User: The target is a MIP18 family-like domain-containing protein: MTFTKDDIIDILKTVLDPEVHLDVWTMGLIYNIEVTGKKVAILMTYTTPFCPWGPQLNDEIITTLKDHLGATEVDITLTFDPPYKMTEDLRAMLGI

The starting design is an 83-residue minibinder: SNLNEREKRMRRKFYDEYAKIPLKRVLEIAEAESEKTVEAVVEILREVLANPEIYTKKSLRAIRKYLKIFEKVLAEKRKRRNQ

Computed backbone of the complex, before any changes:
Amino acid sequence: MTFTKDDIIDILKTVLDPEVHLDVWTMGLIYNIEVTGKKVAILMTYTTPFCPWGPQLNDEIITTLKDHLGATEVDITLTFDPPYKMTEDLRAMLGI
Amino acid sequence: SNLNEREKRMRRKFYDEYAKIPLKRVLEIAEAESEKTVEAVVEILREVLANPEIYTKKSLRAIRKYLKIFEKVLAEKRKRRNQ
């Protein structure tokens, strides 16, 4: 079975940031998604440097894409370019 | 002893990515964060260094430099708050 970039985005919308309790896609943490066959490459960032939940969050993303979409490889690359900054609108919506 | 082998591998991989970040960028990141976040990062990096067997020697060397940067930035933020 094949999958698209939109299918990957739908999965990412189910993966919650444990501090904010909002999904990583809506938070703006995903900077790029590339699909080649069944291989997925994700460029992303985190809300805080050295995020203690980062390893577990990455593992959840990798596992869910493999198990639900049949991705054969999932590579997650960390970036801080640009640095993450929560918008004032998002901050107000979350009450923080 | 608190982490299984899968968890250790995930932590090693995660911190190896951070170890690639130039010191200039780490300073910029630390300066942009709140005092509270910088305090939390200091404690996290200290915990990493307290469990060196999980990580590569190259990553530990980088993490030691990052800790010094965050400690310096923390001291500067505390000084400004007290003025």
């Amino acid at each position: 079975m094949t999958f698209t970039k939109d299918d990957i985005i739908d999965i990412l919308k189910t993966v919650l940031d444990p501090e904010v309790h909002l999904d990583v896609w809506t938070m703006g943490l995903i900077y790029n998604i590339e699909v080649t066959g069944k291989k997925v490459a994700i460029l992303m960032t985190y809300t805080t440097p050295f995020c203690p939940w980062g390893p577990q969050l990455n593992d959840e993303i990798i596992t869910t894409l493999k198990d639900h979409l049949g991705a054969t490889e999932v590579d997650i690359t960390l970036t801080f370019d640009p640095p993450y900054k929560m918008t004032e609108d998002l901050r107000a919506m979350l009450g923080i | 002893s608190n982490l299984n082998e899968r968890e250790k591998r995930m932590r090693r991989k995660f911190y190896d990515e951070y170890a690639k970040i130039p010191l200039k960028r780490v300073l910029e990141i630390a300066e942009a964060e709140s005092e509270k976040t910088v305090e939390a990062v200091v404690e996290i990096l200290r915990e990493v260094l307290a469990n060196p067997e999980i990580y590569t020697k190259k990553s530990l060397r980088a993490i030691r430099k990052y800790l010094k940067i965050f400690e310096k930035v923390l001291a500067e933020k505390r000084k400004r708050r007290n003025q």

Where do they meet?

Expert: The binder's first helix lies against the target helix carrying P55 and D59 and reaches target strand residue L78. Its other helices gather around the target loop from T48 to P52. All structures and binding effects here are computed predictions, not measurements.

User: As a first step, would the binder replacements Y18F+E33I+L45V be expected to raise or lower binding? Y18 hydrogen-bonds to the target's F50 backbone and touches F50, L78 and F80; E33 meets target P49, and L45 target F50.

Expert: Lower it, most likely. No reliable pose emerges, so the cause is unclear.

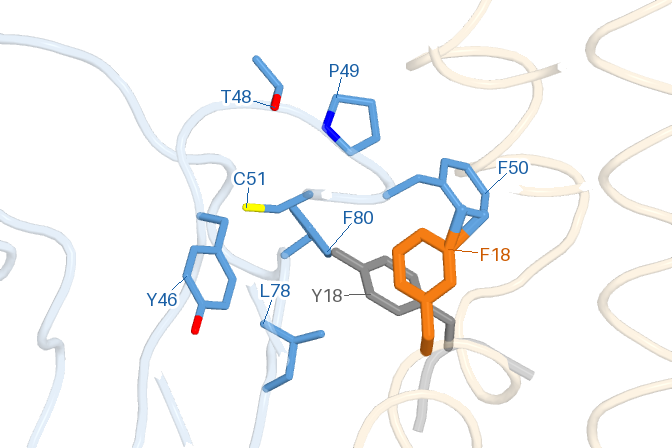
Y18F near target F50, L78 and F80, with the old side chain gray, the new one orange and target residues blue. Dashes in these pictures mark polar contacts in a single prediction; a bond that most other predictions lack is treated as absent in the text.

User: Does F14I+E17R+Y18L weaken or strengthen the modelled grip? Besides Y18, it changes F14, against target Y46, G54 and P55, and E17, against target L78.

Expert: It is predicted to weaken it. The binder has no dependable placement, and no single replacement can be blamed.

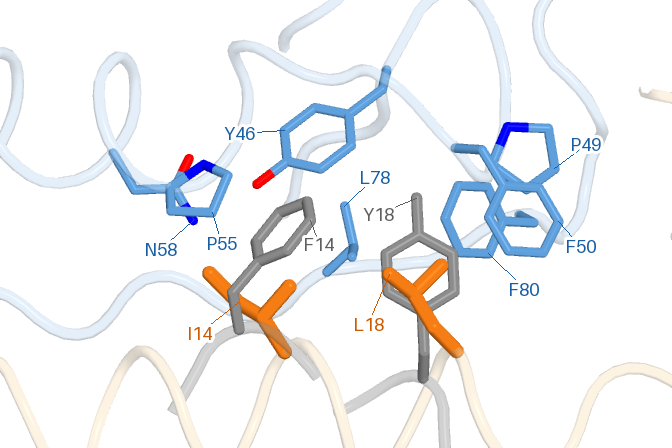
Y18L and F14I near target F50, P55 and L78.

User: Assess whether E33Y+Y66L is expected to damage binding. E33 rests on target P49, and Y66 on target F50.

Expert: It is; predicted binding suffers. The pose is uncertain, though losing an aromatic neighbor for F50 may contribute.

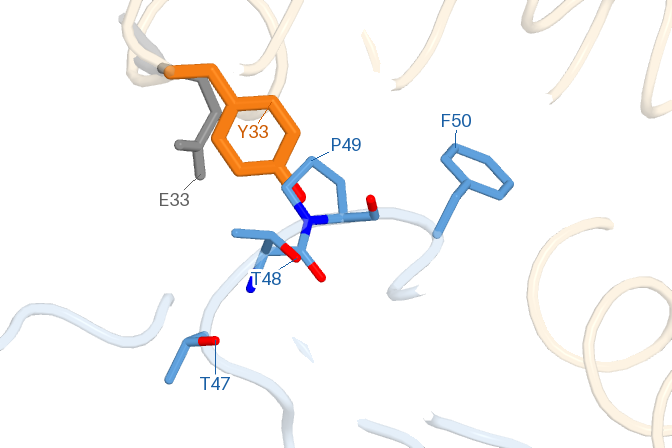
E33Y, laid onto the earlier design's pose, near target T48 and P49.

User: Would I29M+T37L be expected to raise or lower binding? I29 touches target P49 and F80, and T37 target T48.

Expert: Lower it, most likely. There is no trustworthy pose to explain why.

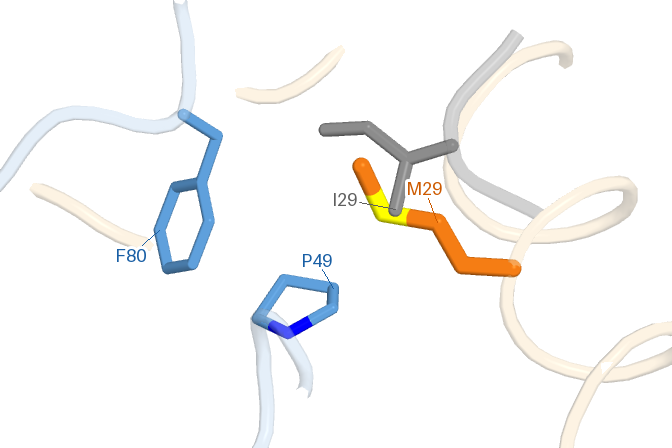
I29M beside target P49 and F80.

User: Does E33Q+V41F weaken or strengthen the predicted grip? Both old residues touch target P49, and V41 also meets target F50.

Expert: It weakens the modelled grip and leaves the pose unresolved. Phenylalanine may crowd the target loop.

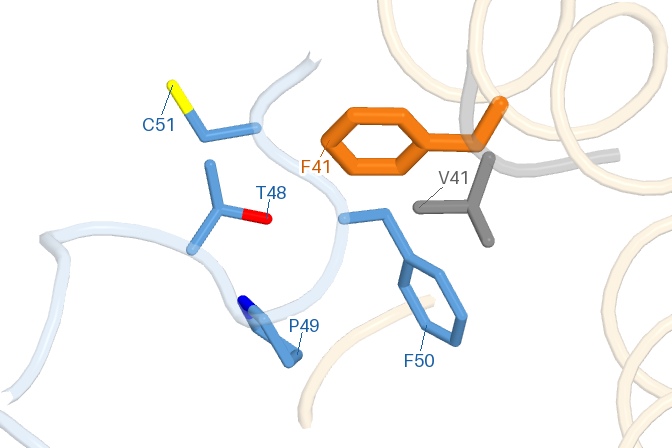
V41F beside target P49 and F50.

User: Assess whether F14I+V26A+T37M damages modelled binding. F14 meets target Y46, G54 and P55, V26 has no steady partner, and T37 meets target T48.

Expert: It doesn't; predicted binding improves greatly, and this succeeds the start as the running best. The pose shifts: I14 lies against target P55 and L78, A26 reaches target F50, and M37 meets target E19 and P52. Binder K13 gains a salt bridge to target D75, although binder E7 approaches the like-charged target D59. Smaller side chains at 14 and 26 may let the helices settle better.

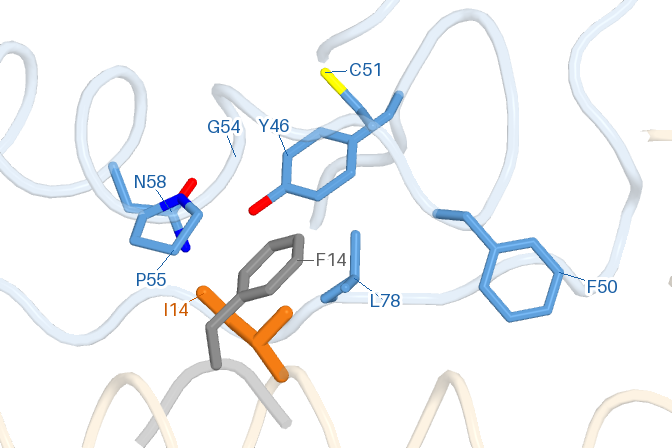
F14I among target Y46, P55 and L78.

User: Relative to the running best, would R11M+I14S+I21V be expected to raise or lower binding? R11 touches target P55, I14 target P55 and L78, and I21 target P49 and F50.

Expert: Lower it sharply, most likely, with no reliable pose. Small, polar serine may forfeit the hydrophobic packing at 14, but its effect isn't isolated.

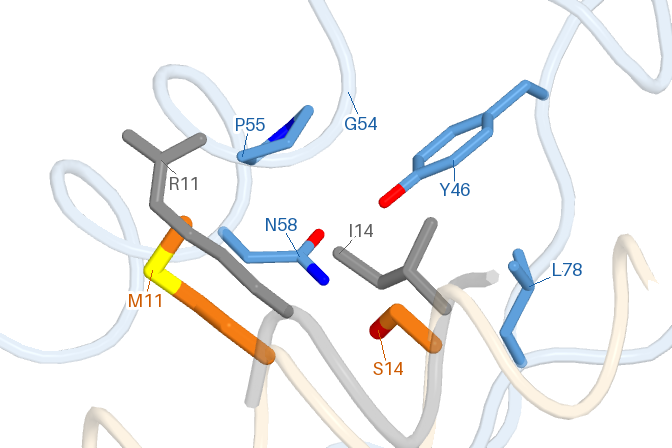
I14S and R11M near target P55 and L78.

User: Does I14F alone weaken or strengthen the computed grip? I14 sits on the first helix, against target P55 and L78.

Expert: It is predicted to weaken it greatly, leaving no convincing placement. This step isolates isoleucine's value in this design: a compact branched chain probably fits where a ring is too bulky.

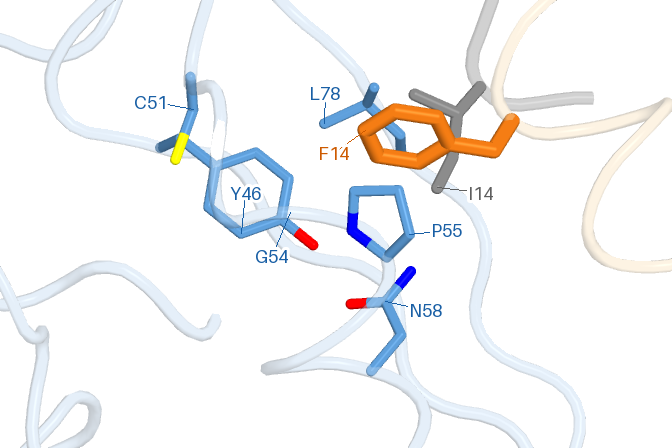
I14F near target P55, N58 and L78.

User: Assess whether K13R is expected to damage binding. K13 forms a salt bridge with target D75.

Expert: It isn't; predicted binding is stable, and K13 stays. Arginine keeps the bridge and adds a hydrogen bond to target T77, suggesting that either positive side chain suffices.

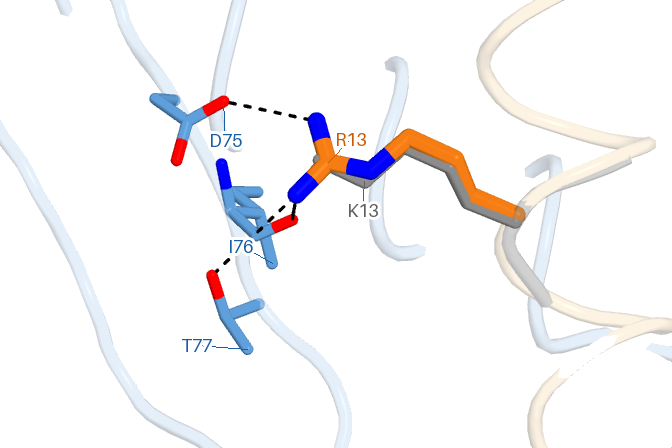
K13R beside target D75 and T77.

User: Would I44N be predicted to raise or lower binding? I44, on the third helix, touches target P52.

Expert: Raise it, most likely, and it is carried forward. N44 still touches P52, while binder E33 gains contact with target T48 and binder A40 loses P52. These contacts don't clearly explain the gain.

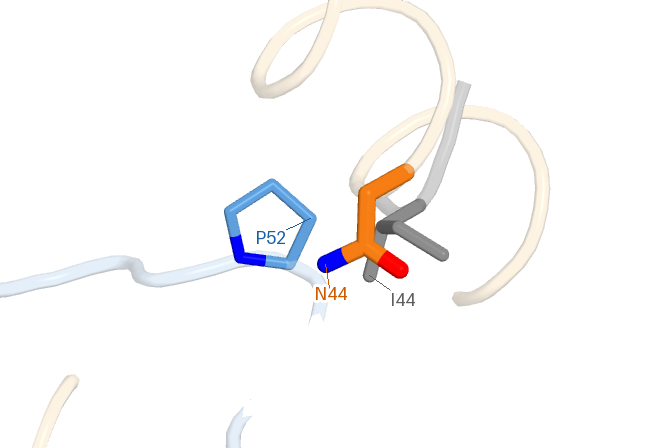
I44N beside target P52.

User: Does E7K+I14W+I29L weaken or strengthen the modelled grip? E7 is near target D59, I14 touches target P55, N58 and L78, and I29 target P49 and F50.

Expert: It weakens the predicted grip greatly, with no settled pose. Tryptophan may overfill position 14, as phenylalanine seems to, though the other replacements could contribute.

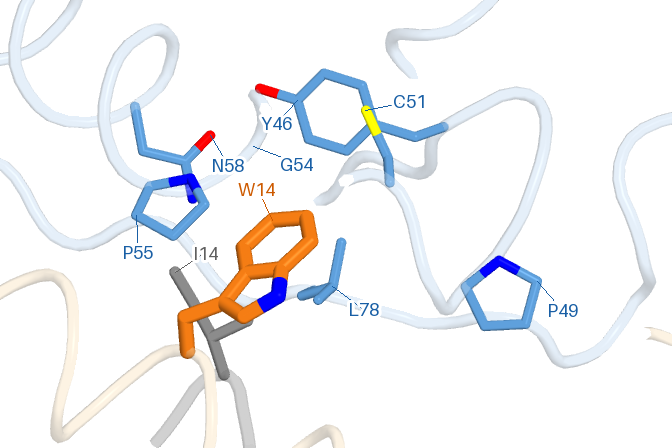
I14W near target P55, N58 and L78.

User: Assess whether I21P damages computed binding. I21, in the loop after the first helix, touches target F50.

Expert: It does; predicted binding suffers badly, and the placement becomes uncertain. Proline restricts the backbone and may distort this turn.

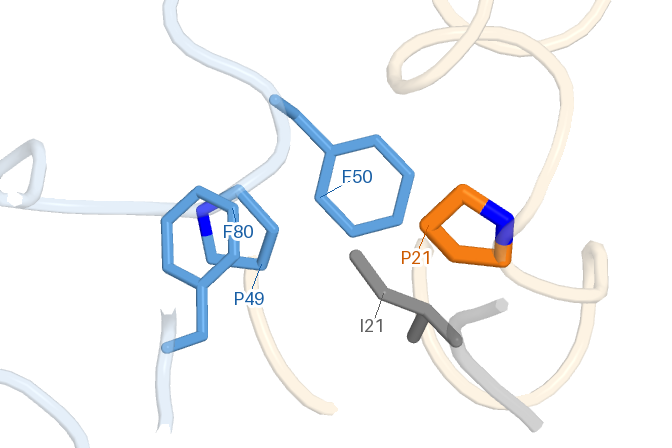
I21P near target P49, F50 and F80.

User: Would E7Q be expected to raise or lower binding? E7 sits close to target D59.

Expert: Raise it, most likely, so it joins the running best. Q7 only grazes D59. A neutral side chain of similar size probably helps by removing repulsion between two acids.

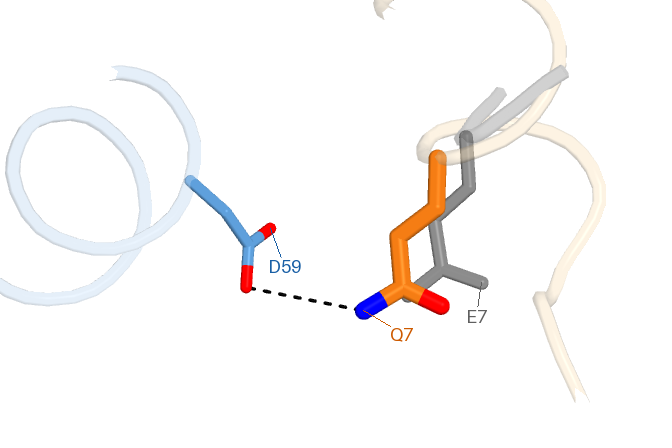
E7Q beside target D59.

User: Does E33N+M37V weaken or strengthen the predicted grip? E33 hydrogen-bonds to target T48 near the like-charged E19; M37 touches target E19, T48, P52 and W53.

Expert: This step is expected to weaken it. N33 just brushes target T48, and V37 skims target E19, T48 and C51. The shorter side chains probably lack the reach, outweighing any relief of repulsion.

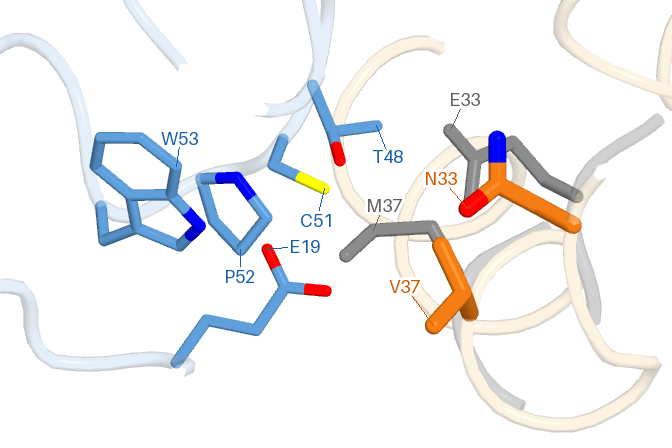
M37V and E33N near target E19, T48 and P52.

User: Assess whether A26I is expected to damage binding. A26, on the second helix, lies against target F50.

Expert: It is; modelled binding suffers. I26 still meets F50, but binder I21 trades that contact for target P49, and binder Y18 moves its hydrogen bond from the backbone of target C51 to F50. Extra bulk seems to disturb the packing around the ring.

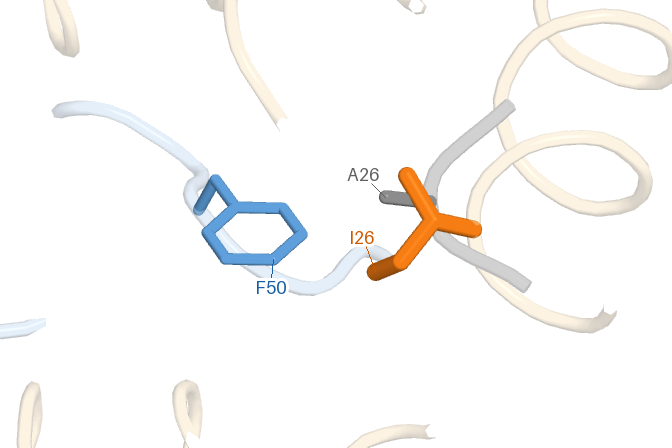
A26I beside target F50.

User: Would Y18V+I21V be predicted to raise or lower binding? Y18 touches target Y46, F50, L78 and F80 and hydrogen-bonds to the C51 backbone; I21 touches target F50 and F80.

Expert: Raise it, most likely, and both are kept. V18 meets target F50 and F80, and V21 target P49 and F50. Binder E17 gains target T79 and binder A40 regains target P52, while binder E33 loses its hydrogen bond to target T48. The smaller pair may seat the binder better, though neither earns the credit alone.

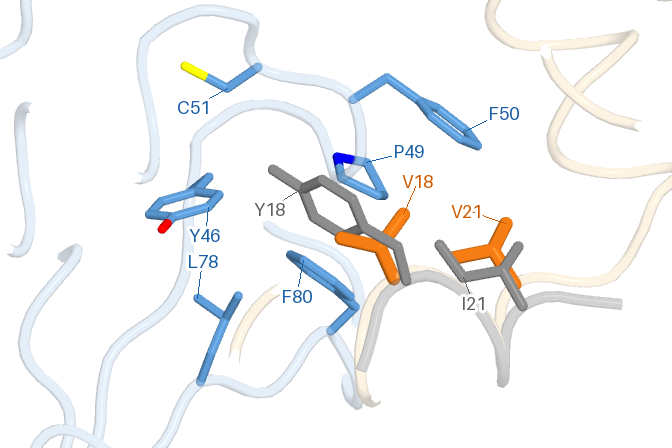
Y18V and I21V near target P49, F50 and F80.

User: Does R25I+A40I weaken or strengthen the modelled grip? R25 rests on target P83, and A40 on target P52 and W53.

Expert: It weakens the computed grip. I25 has no steady partner, I40 keeps alanine's contacts, and binder V41 loses target P52. Lost reach at 25 or crowding at 40 could be responsible.

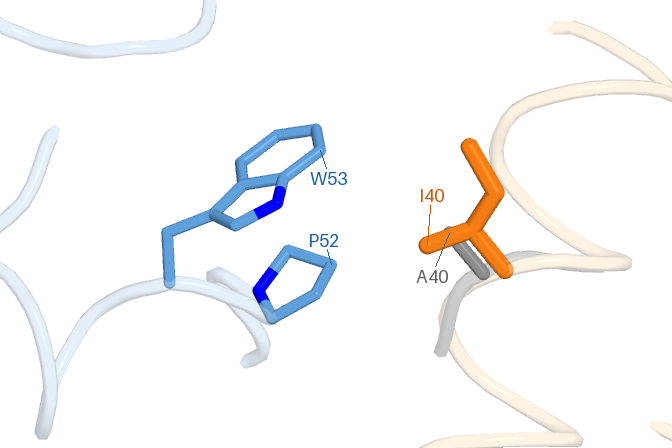
A40I beside target P52 and W53.

User: Assess whether V18L damages modelled binding. V18 touches target F50 and F80.

Expert: It doesn't; predicted binding is stable, and V18 stays. Leucine keeps both contacts and adds target P49, so either aliphatic side chain appears to fit this design.

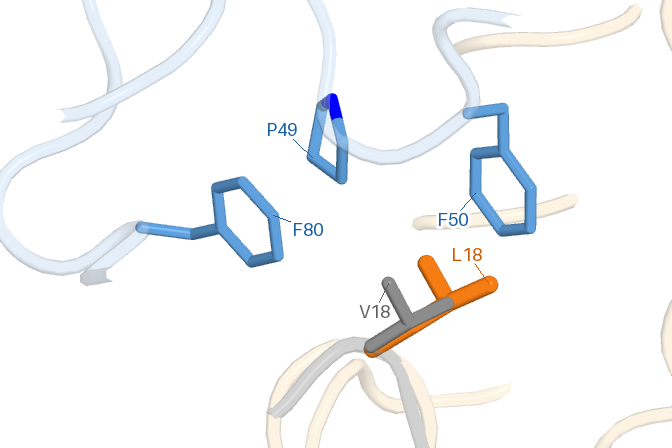
V18L near target P49, F50 and F80.

User: Would Y66H be expected to raise or lower binding? Y66, on the fourth helix, touches target F50.

Expert: Neither; it is predicted to leave binding about the same, so Y66 stays. H66 still meets F50, while binder V21 gains target F80 and binder L45 gains target F50. A smaller ring apparently serves as well.

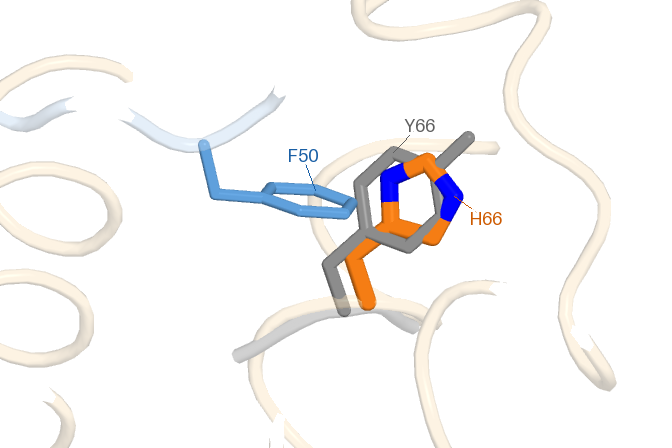
Y66H beside target F50.

User: Which design ranks best overall, and what does this target want?

Expert: The design carrying E7Q+F14I+Y18V+I21V+V26A+T37M+I44N, predicted to bind far better than the start: SNLNERQKRMRRKIYDEVAKVPLKRALEIAEAESEKMVEAVVENLREVLANPEIYTKKSLRAIRKYLKIFEKVLAEKRKRRNQ

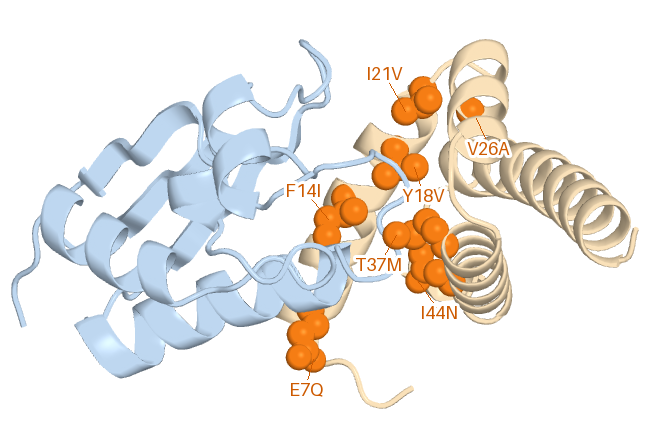
The final complex, with the target pale blue, the binder pale orange and side chains that differ from the start as orange spheres.

The predictions favor compact hydrophobic side chains around the target's P49, F50 and F80: valine or leucine at binder position 18, valine at 21 and alanine at 26, supported by I29, V41, F70 and a ring at 66. The clearest preference is isoleucine at binder position 14, against target P55, N58 and L78.

Around target P52, they favor a long methionine at binder position 37, a small alanine at 40 and asparagine at 44, though only the last is tested alone. They also favor a positive residue at binder position 13, facing target D75, and neutral glutamine at 7, beside target D59.

In the binder, they argue against aromatic bulk at 14, proline at 21, isoleucine at 26 and an acid at 7, and, less certainly, against serine at 14 or shorter side chains at 25 and 37.